Scientist: The target is a bacterial CheW-like domain-containing protein, possibly just one domain of it. Where does our minibinder sit?

Colleague: On a largely hydrophobic patch of strands, loops and helix, bordered by charges. All structures and binding effects here are model predictions, not experimental findings.

Scientist: The target sequence is MMDAEGAHGSFGLNLLLFSVGGVSFGVDAEQVEGTLAWQGDGTDDPAWFHRELGYAGETVAYRAPSVLMIRTGEARGYRVIIDQMEDVAGIAAADVRPFPPLVEPFALRKGMWGIVVKGDRMILLVDFQRLLRERRVVDAHMEVTSNDDI

The starting binder is SELEKFKKKSSNGELKKKAKKLEKKYEDFKLLGEIIKVFSDDSAKNPDEFKKILDVLKEIKADDEEIADDIFDLIILASKTNPKVVEAFLDFK

Predicted starting complex, target first:
């Protein structure tokens, strides 16, 4: 039963679930090389998830912060601080919904590629490698403009 | 205030006419941000009001950096636990 229907029924995705600012997220566990509790500064400053995603407005309180170590294909990994990490969950492929077409381009620029509804929770699926690529482009632009000496 | 005038827009259609003006995409862009702020308290729990926000998105075609933040706020608003709002968001075409 693991043929084409079985891939559908083998329940496709292993998601590491977490939440930040009352919003639920999931990341493909294969993107995550490791996790550790947030203790303070290491040799690399990890990025705060809410800032990387561009939460507007208010301060986001982290209640149980953890550091995700994201596989990037580069020697230096990407580290991001998330909140309220849960266990890895198997999610059926049939439960994955796309973003609405008018919203999807904006979601994709933030690395969000899909939605899972579980009970009354809307879980936003994040591709951190895409999020990181978008962030690096912005940072490179800012450094070039600041070097112009105006 | 501008919010009071906007809340009455459906009664006289005046905002519709102004939206067709030459600079309307910049004004629609700022209007979207204000609508999201007005609706963030209680209207996020009302799928009909949330659909009005989504309908404003249909009229804004430009893929602008500043509207991206407002769209993200809209996604966050939809994600906060109201099943009727989540369903309205997912069904929006």
């Amino acid at each position: 039963m693991m043929d084409a229907e079985g891939a559908h029924g083998s329940f496709g995705l292993n998601l590491l679930l977490f939440s930040v600012g009352g919003v639920s997220f999931g990341v493909d566990a294969e993107q995550v090389e490791g996790t550790l509790a947030w203790q303070g500064d290491g040799t690399d400053d990890p990025a705060w998830f809410h800032r990387e995603l561009g939460y507007a407005g208010e301060t986001v309180a982290y209640r149980a912060p953890s550091v995700l170590m994201i596989r990037t294909g580069e020697a230096r990994g990407y580290r991001v601080i998330i909140d309220q990490m849960e266990d890895v969950a198997g999610i059926a492929a049939a439960d994955v919904r796309p973003f609405p077409p008018l919203v999807e381009p904006f979601a994709l620029r933030k690395g969000m590629w899909g939605i899972v509804v579980k009970g009354d929770r809307m879980i936003l699926l994040v591709d951190f490698q895409r999020l990181l690529r978008e962030r690096r482009v912005v940072d490179a632009h800012m450094e070039v403009t600041s070097n112009d000496d105006i | 205030s501008e919010l009071e005038k906007f809340k009455k827009k459906s009664s006289n259609g005046e905002l519709k006419k102004k939206a067709k003006k030459l600079e309307k995409k910049y004004e629609d862009f700022k209007l979207l941000g204000e609508i999201i702020k007005v609706f963030s308290d209680d209207s996020a729990k009302n799928p009909d009001e949330f659909k009005k926000i989504l309908d404003v998105l249909k009229e804004i075609k430009a893929d602008d950096e500043e509207i991206a933040d407002d769209i993200f706020d809209l996604i966050i608003l939809a994600s906060k636990t109201n099943p009727k709002v989540v369903e309205a968001f997912l069904d929006f075409k």

What happens with binder phenylalanine 72 to methionine and phenylalanine 89 to leucine?

Colleague: Computed binding goes down sharply. In the parent sequence, our best so far, Phe72 on helix 4 touches target Tyr55 and Met112, while Phe89 on helix 5 meets Phe99, Val103 and Ile115. The variant has no reliable pose; losing two broad rings may leave hydrophobic space unfilled.

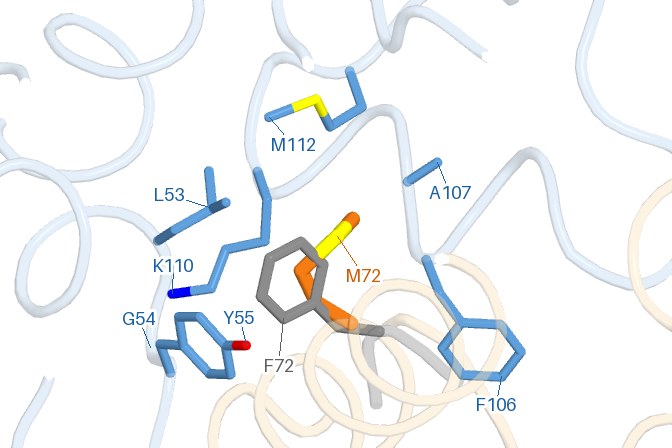
Phenylalanine 72 to methionine near Tyr55 and Met112, with the old side chain gray, the new orange and target residues blue. Throughout, dashed lines are the polar contacts of just the one model drawn; the discussion ignores those that don't recur across predictions.

Scientist: And phenylalanine 72 to tyrosine with valine 86 to tryptophan?

Colleague: Predicted binding is weaker, and the placement uncertain. Tyrosine brings a hydroxyl to mostly nonpolar surroundings, and tryptophan may crowd target Met122, which Val86 touches from helix 5. Either could be responsible.

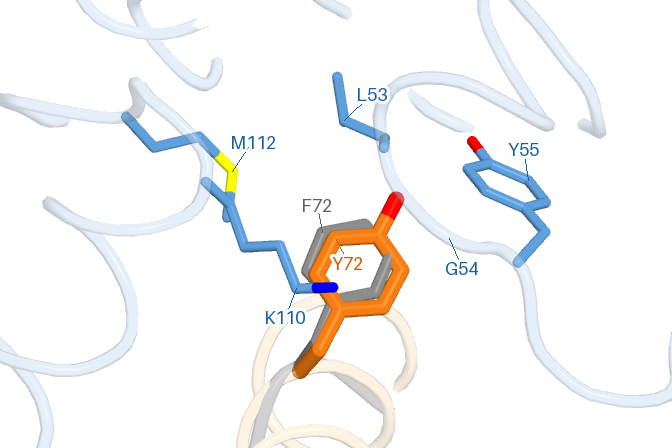
Phenylalanine 72 to tyrosine beside target Leu53, Tyr55 and Met112.

Scientist: What about lysine 7 to isoleucine, phenylalanine 72 to tyrosine and isoleucine 75 to valine?

Colleague: Predicted binding is reduced, with no dependable pose. Lys7 on helix 1 has no steady contact in this parent sequence, but Ile75 on helix 4 nestles among target Phe99, Val103 and Leu124. Shortening it may loosen that packing, though Tyr72 is also suspect.

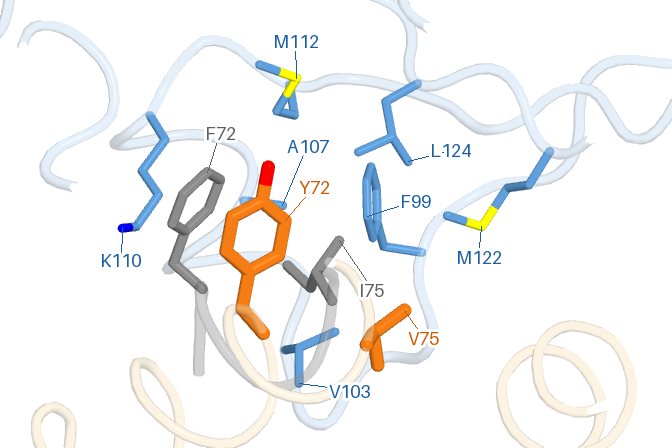
Phenylalanine 72 to tyrosine and isoleucine 75 to valine near target Phe99, Val103 and Met112.

Scientist: Aspartate 64 to leucine with phenylalanine 89 to valine?

Colleague: The design is much less likely to bind, by the model, and finds no clear position. Asp64, in a loop, only grazes target Phe106, so the likelier cause is valine falling short of the hydrophobic residues around Phe89.

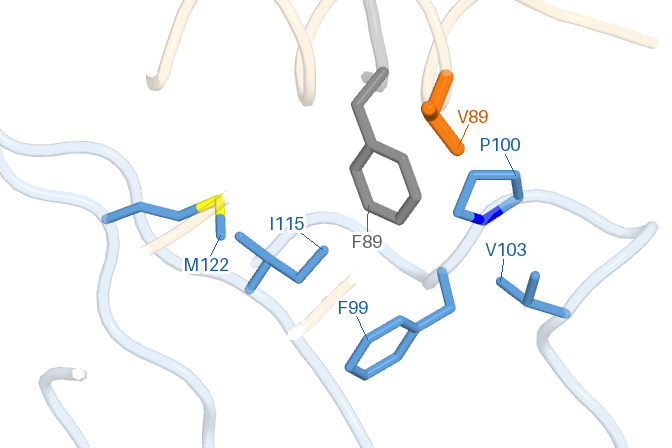
Phenylalanine 89 to valine among target Phe99, Val103 and Ile115.

Scientist: How do aspartate 69 to serine and phenylalanine 92 to leucine fare?

Colleague: The modelled interface deteriorates, leaving the pose in doubt. Serine cannot keep the salt bridge from helix 4 to target Lys110, and leucine offers less surface than Phe92, in the tail, presents to Pro100 and Leu102. Their effects are inseparable here.

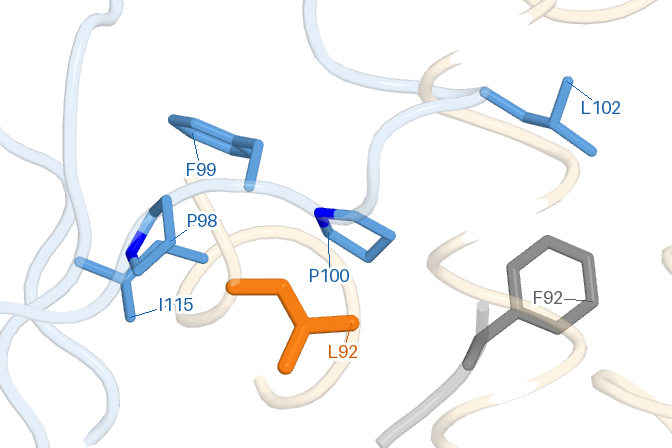
Phenylalanine 92 to leucine, overlaid on the earlier pose, near target Pro100 and Leu102.

Scientist: Take alanine 62 to methionine, aspartate 73 to tyrosine and phenylalanine 89 to tyrosine.

Colleague: Predicted binding is far weaker, without a trustworthy pose. Ala62 in a loop and Asp73 on helix 4 only brush the target. All three substitutions of Phe89 accompany large losses, suggesting its site suits a large, wholly nonpolar ring, although none is tested alone.

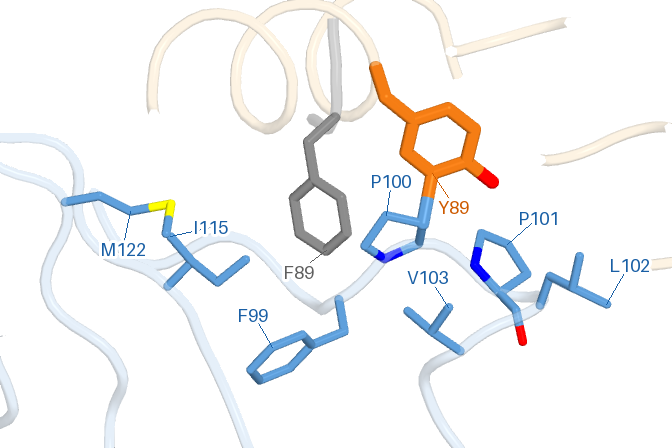
Phenylalanine 89 to tyrosine near target Phe99, Pro100 and Ile115.

Scientist: And serine 79 to tryptophan alone?

Colleague: Computed binding goes down steeply. Ser79 on helix 4 lies against target Met122. The variant cannot be placed reliably, perhaps because the rigid double ring is too bulky there.

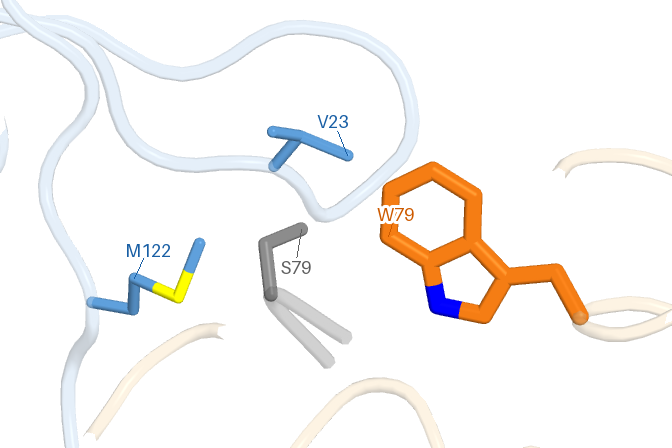
Serine 79 to tryptophan, overlaid on the earlier pose, beside target Val23 and Met122.

Scientist: What about glutamate 65 to aspartate with lysine 80 to alanine?

Colleague: Predicted binding is improved, giving a new parent sequence. On helix 4, position 65 loses a faint contact with target Arg109, and Ala80 only skims Val23, where lysine packed. The binder shifts: Asp69 swaps Lys110 for Arg109, and Phe72 leaves Leu53 and gains Val103 and Phe106. Shorter side chains may permit a better seating.

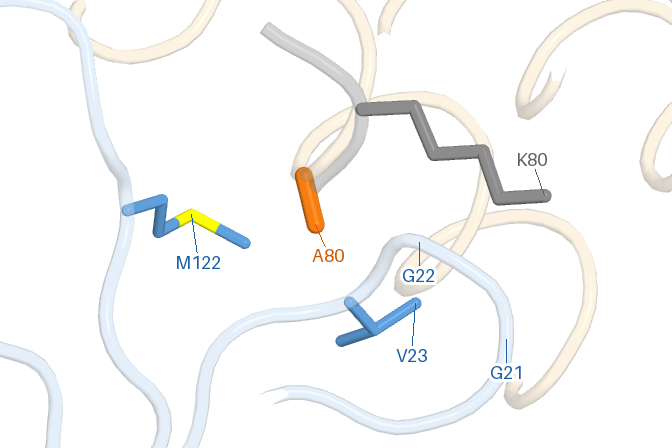
Lysine 80 to alanine near target Val23 and Met122.

Scientist: Alanine 68 to methionine?

Colleague: The modelled interface improves, so this mutation is carried forward. Both residues touch target Phe106 from helix 4, but methionine can presumably cover more of the ring. Binder Phe72 also gains Ala107, Lys110 and Met112, while Phe92 loses Pro100.

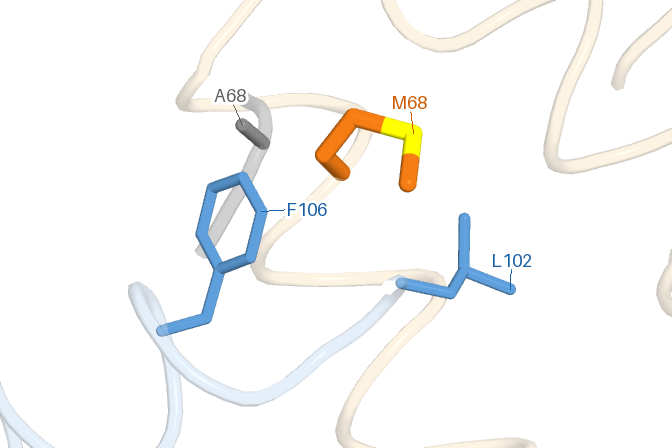
Alanine 68 to methionine beside target Leu102 and Phe106.

Scientist: Does lysine 93 to aspartate matter?

Colleague: Predicted binding is essentially unchanged, and Lys93 stays. This terminal residue grazes target Pro101, while aspartate makes no lasting contact. Elsewhere, a salt bridge from binder Lys18 to Glu58 appears and one from binder Asp65 to Arg109 disappears, possibly balancing out.

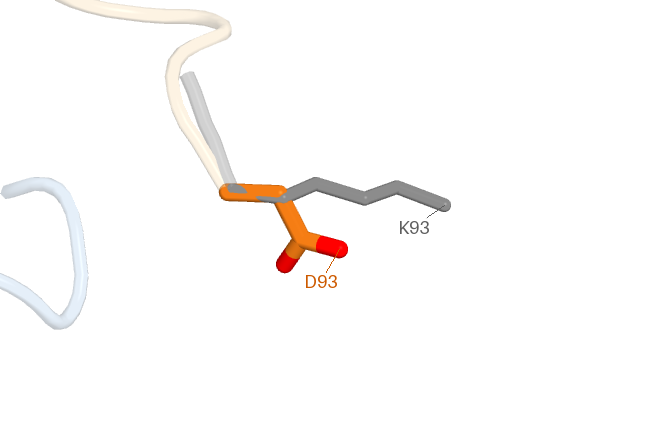
Lysine 93 to aspartate, with no target residue close enough to draw.

Scientist: Serine 79 to isoleucine with leucine 90 to valine?

Colleague: Computed binding goes up markedly, and both join the parent sequence. Ile79 still meets target Met122, plausibly a better hydrophobic match than serine without tryptophan's bulk. Val90 on helix 5 retains Arg97 and Ile115, while binder Val86 gains Val117 and Phe89 gains Phe99. Helix 5 may sit more snugly, but neither mutation alone can take credit.

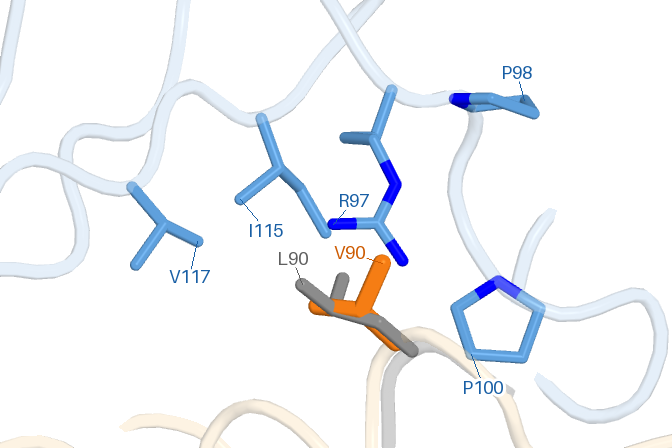
Leucine 90 to valine near target Arg97, Ile115 and Val117.

Scientist: And phenylalanine 6 to leucine with isoleucine 53 to valine?

Colleague: Computed binding stays about level, so neither is kept. Phe6 on helix 1 rests against target Arg63 and Gln84, whereas leucine just brushes Arg63, suggesting this packing adds little. Position 53 on helix 3 has no steady contact either way.

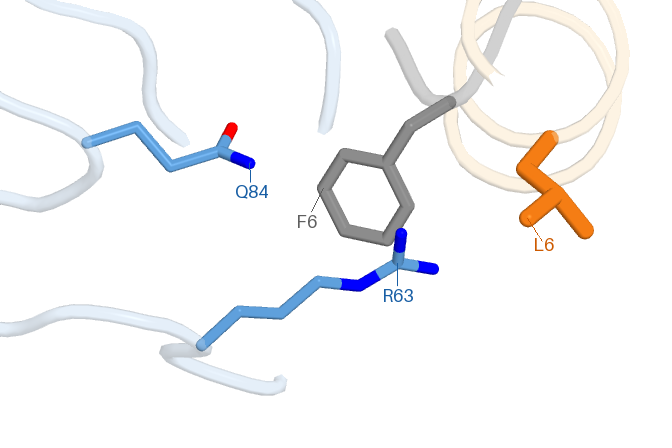
Phenylalanine 6 to leucine beside target Arg63 and Gln84.

Scientist: What does lysine 7 to leucine do?

Colleague: Predicted binding is greatly reduced. In this parent sequence, Lys7 touches target Ser19 and forms a salt bridge with Glu86, despite the like charge of Arg121 nearby. Leucine holds neither contact, so the lysine's reach and charge appear to anchor helix 1.

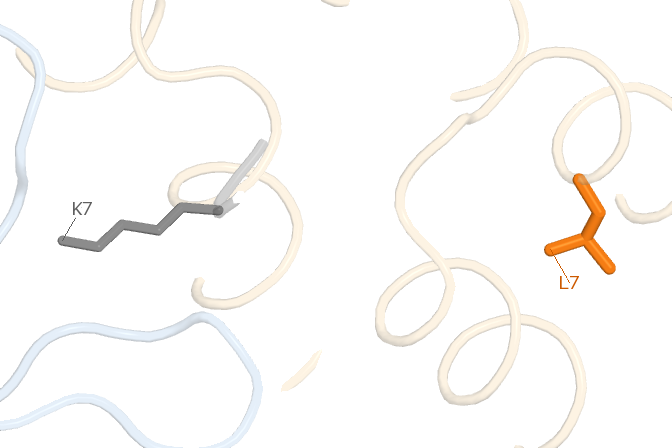
Lysine 7 to leucine, with the old binder overlaid on the new pose and no target residue close enough to draw.

Scientist: Consider alanine 62 to isoleucine, aspartate 69 to serine and phenylalanine 72 to leucine.

Colleague: Predicted binding is stronger, and all three are retained. Position 62 has no steady contact before or after. Ser69 hydrogen-bonds to target Lys110, which aspartate now only grazes. Leu72 keeps Val103, Phe106, Ala107 and Lys110 but gives up Phe99 and Met112, and binder Ile76 picks up Met112. A ring at 72 therefore seems dispensable in this pose, though the gain belongs to the group.

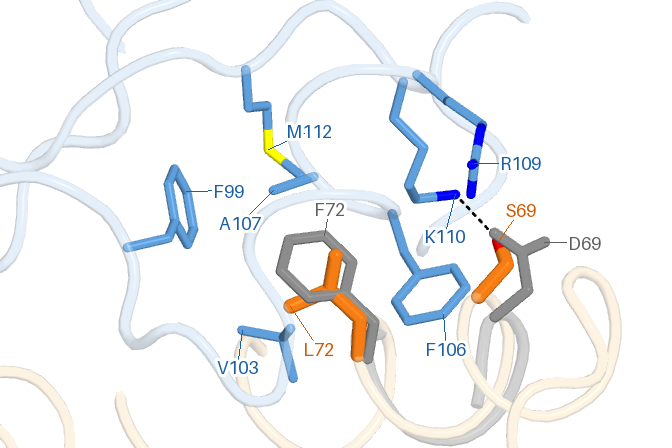
Phenylalanine 72 to leucine and aspartate 69 to serine near target Val103, Phe106 and Lys110.

Scientist: What about lysine 7 to valine, lysine 17 to glutamine and isoleucine 79 to methionine?

Colleague: The design is less likely to bind, by the model. Val7 loses the salt bridge to target Glu86, Gln17 loses lysine's hydrogen bond to the Thr59 backbone, and binder Phe6 and Ser11 also lose contacts. Met79 still touches Met122, so a loosened helix 1 is the likelier explanation.

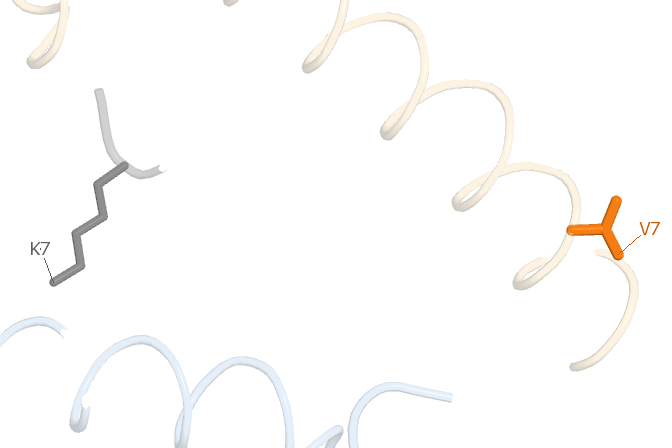
Lysine 7 to valine, with the old binder overlaid on the new pose and no target residue close enough to draw.

Scientist: Which design is best overall?

Colleague: The one carrying Ile62, Asp65, Met68, Ser69, Leu72, Ile79, Ala80 and Val90. Its predicted binding is far stronger than at the start, with a confidently modelled interface.

Its sequence is SELEKFKKKSSNGELKKKAKKLEKKYEDFKLLGEIIKVFSDDSAKNPDEFKKILDVLKEIKIDDDEIMSDILDLIILAIATNPKVVEAFVDFK

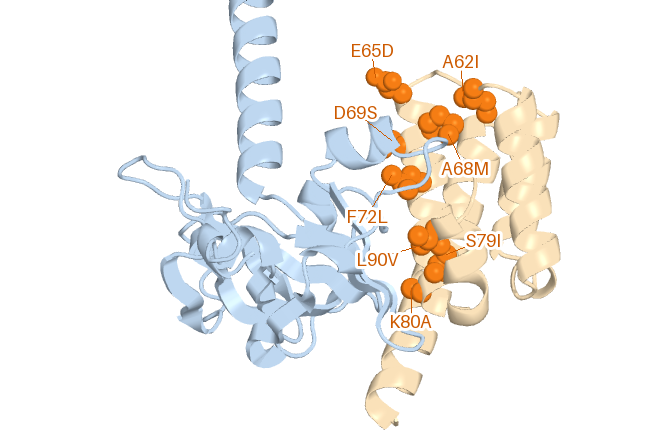
The final complex, with the target pale blue, the binder pale orange and side chains that differ from the start as orange spheres.

Scientist: So what does this target want from a binder?

Colleague: The predictions favor fitted hydrophobic side chains on helices 4 and 5: Met68 and Leu72 against target Phe106, Ile76 against Met112, Ile79 and Val86 against Met122, Phe89 among Phe99, Val103 and Ile115, and Val90 against Ile115. Position 80 can be small.

Around that core, they favor complementary polar groups: binder Lys7 with target Glu86, Asp65 with Arg109, Ser69 and Asp73 with Lys110, and Glu87 and Asp91 with Arg97. They argue against tryptophan at 79 and a hydrophobic residue at 7. With less certainty, because those mutations come in combinations, they also discourage replacing Phe89 or putting tyrosine at 72.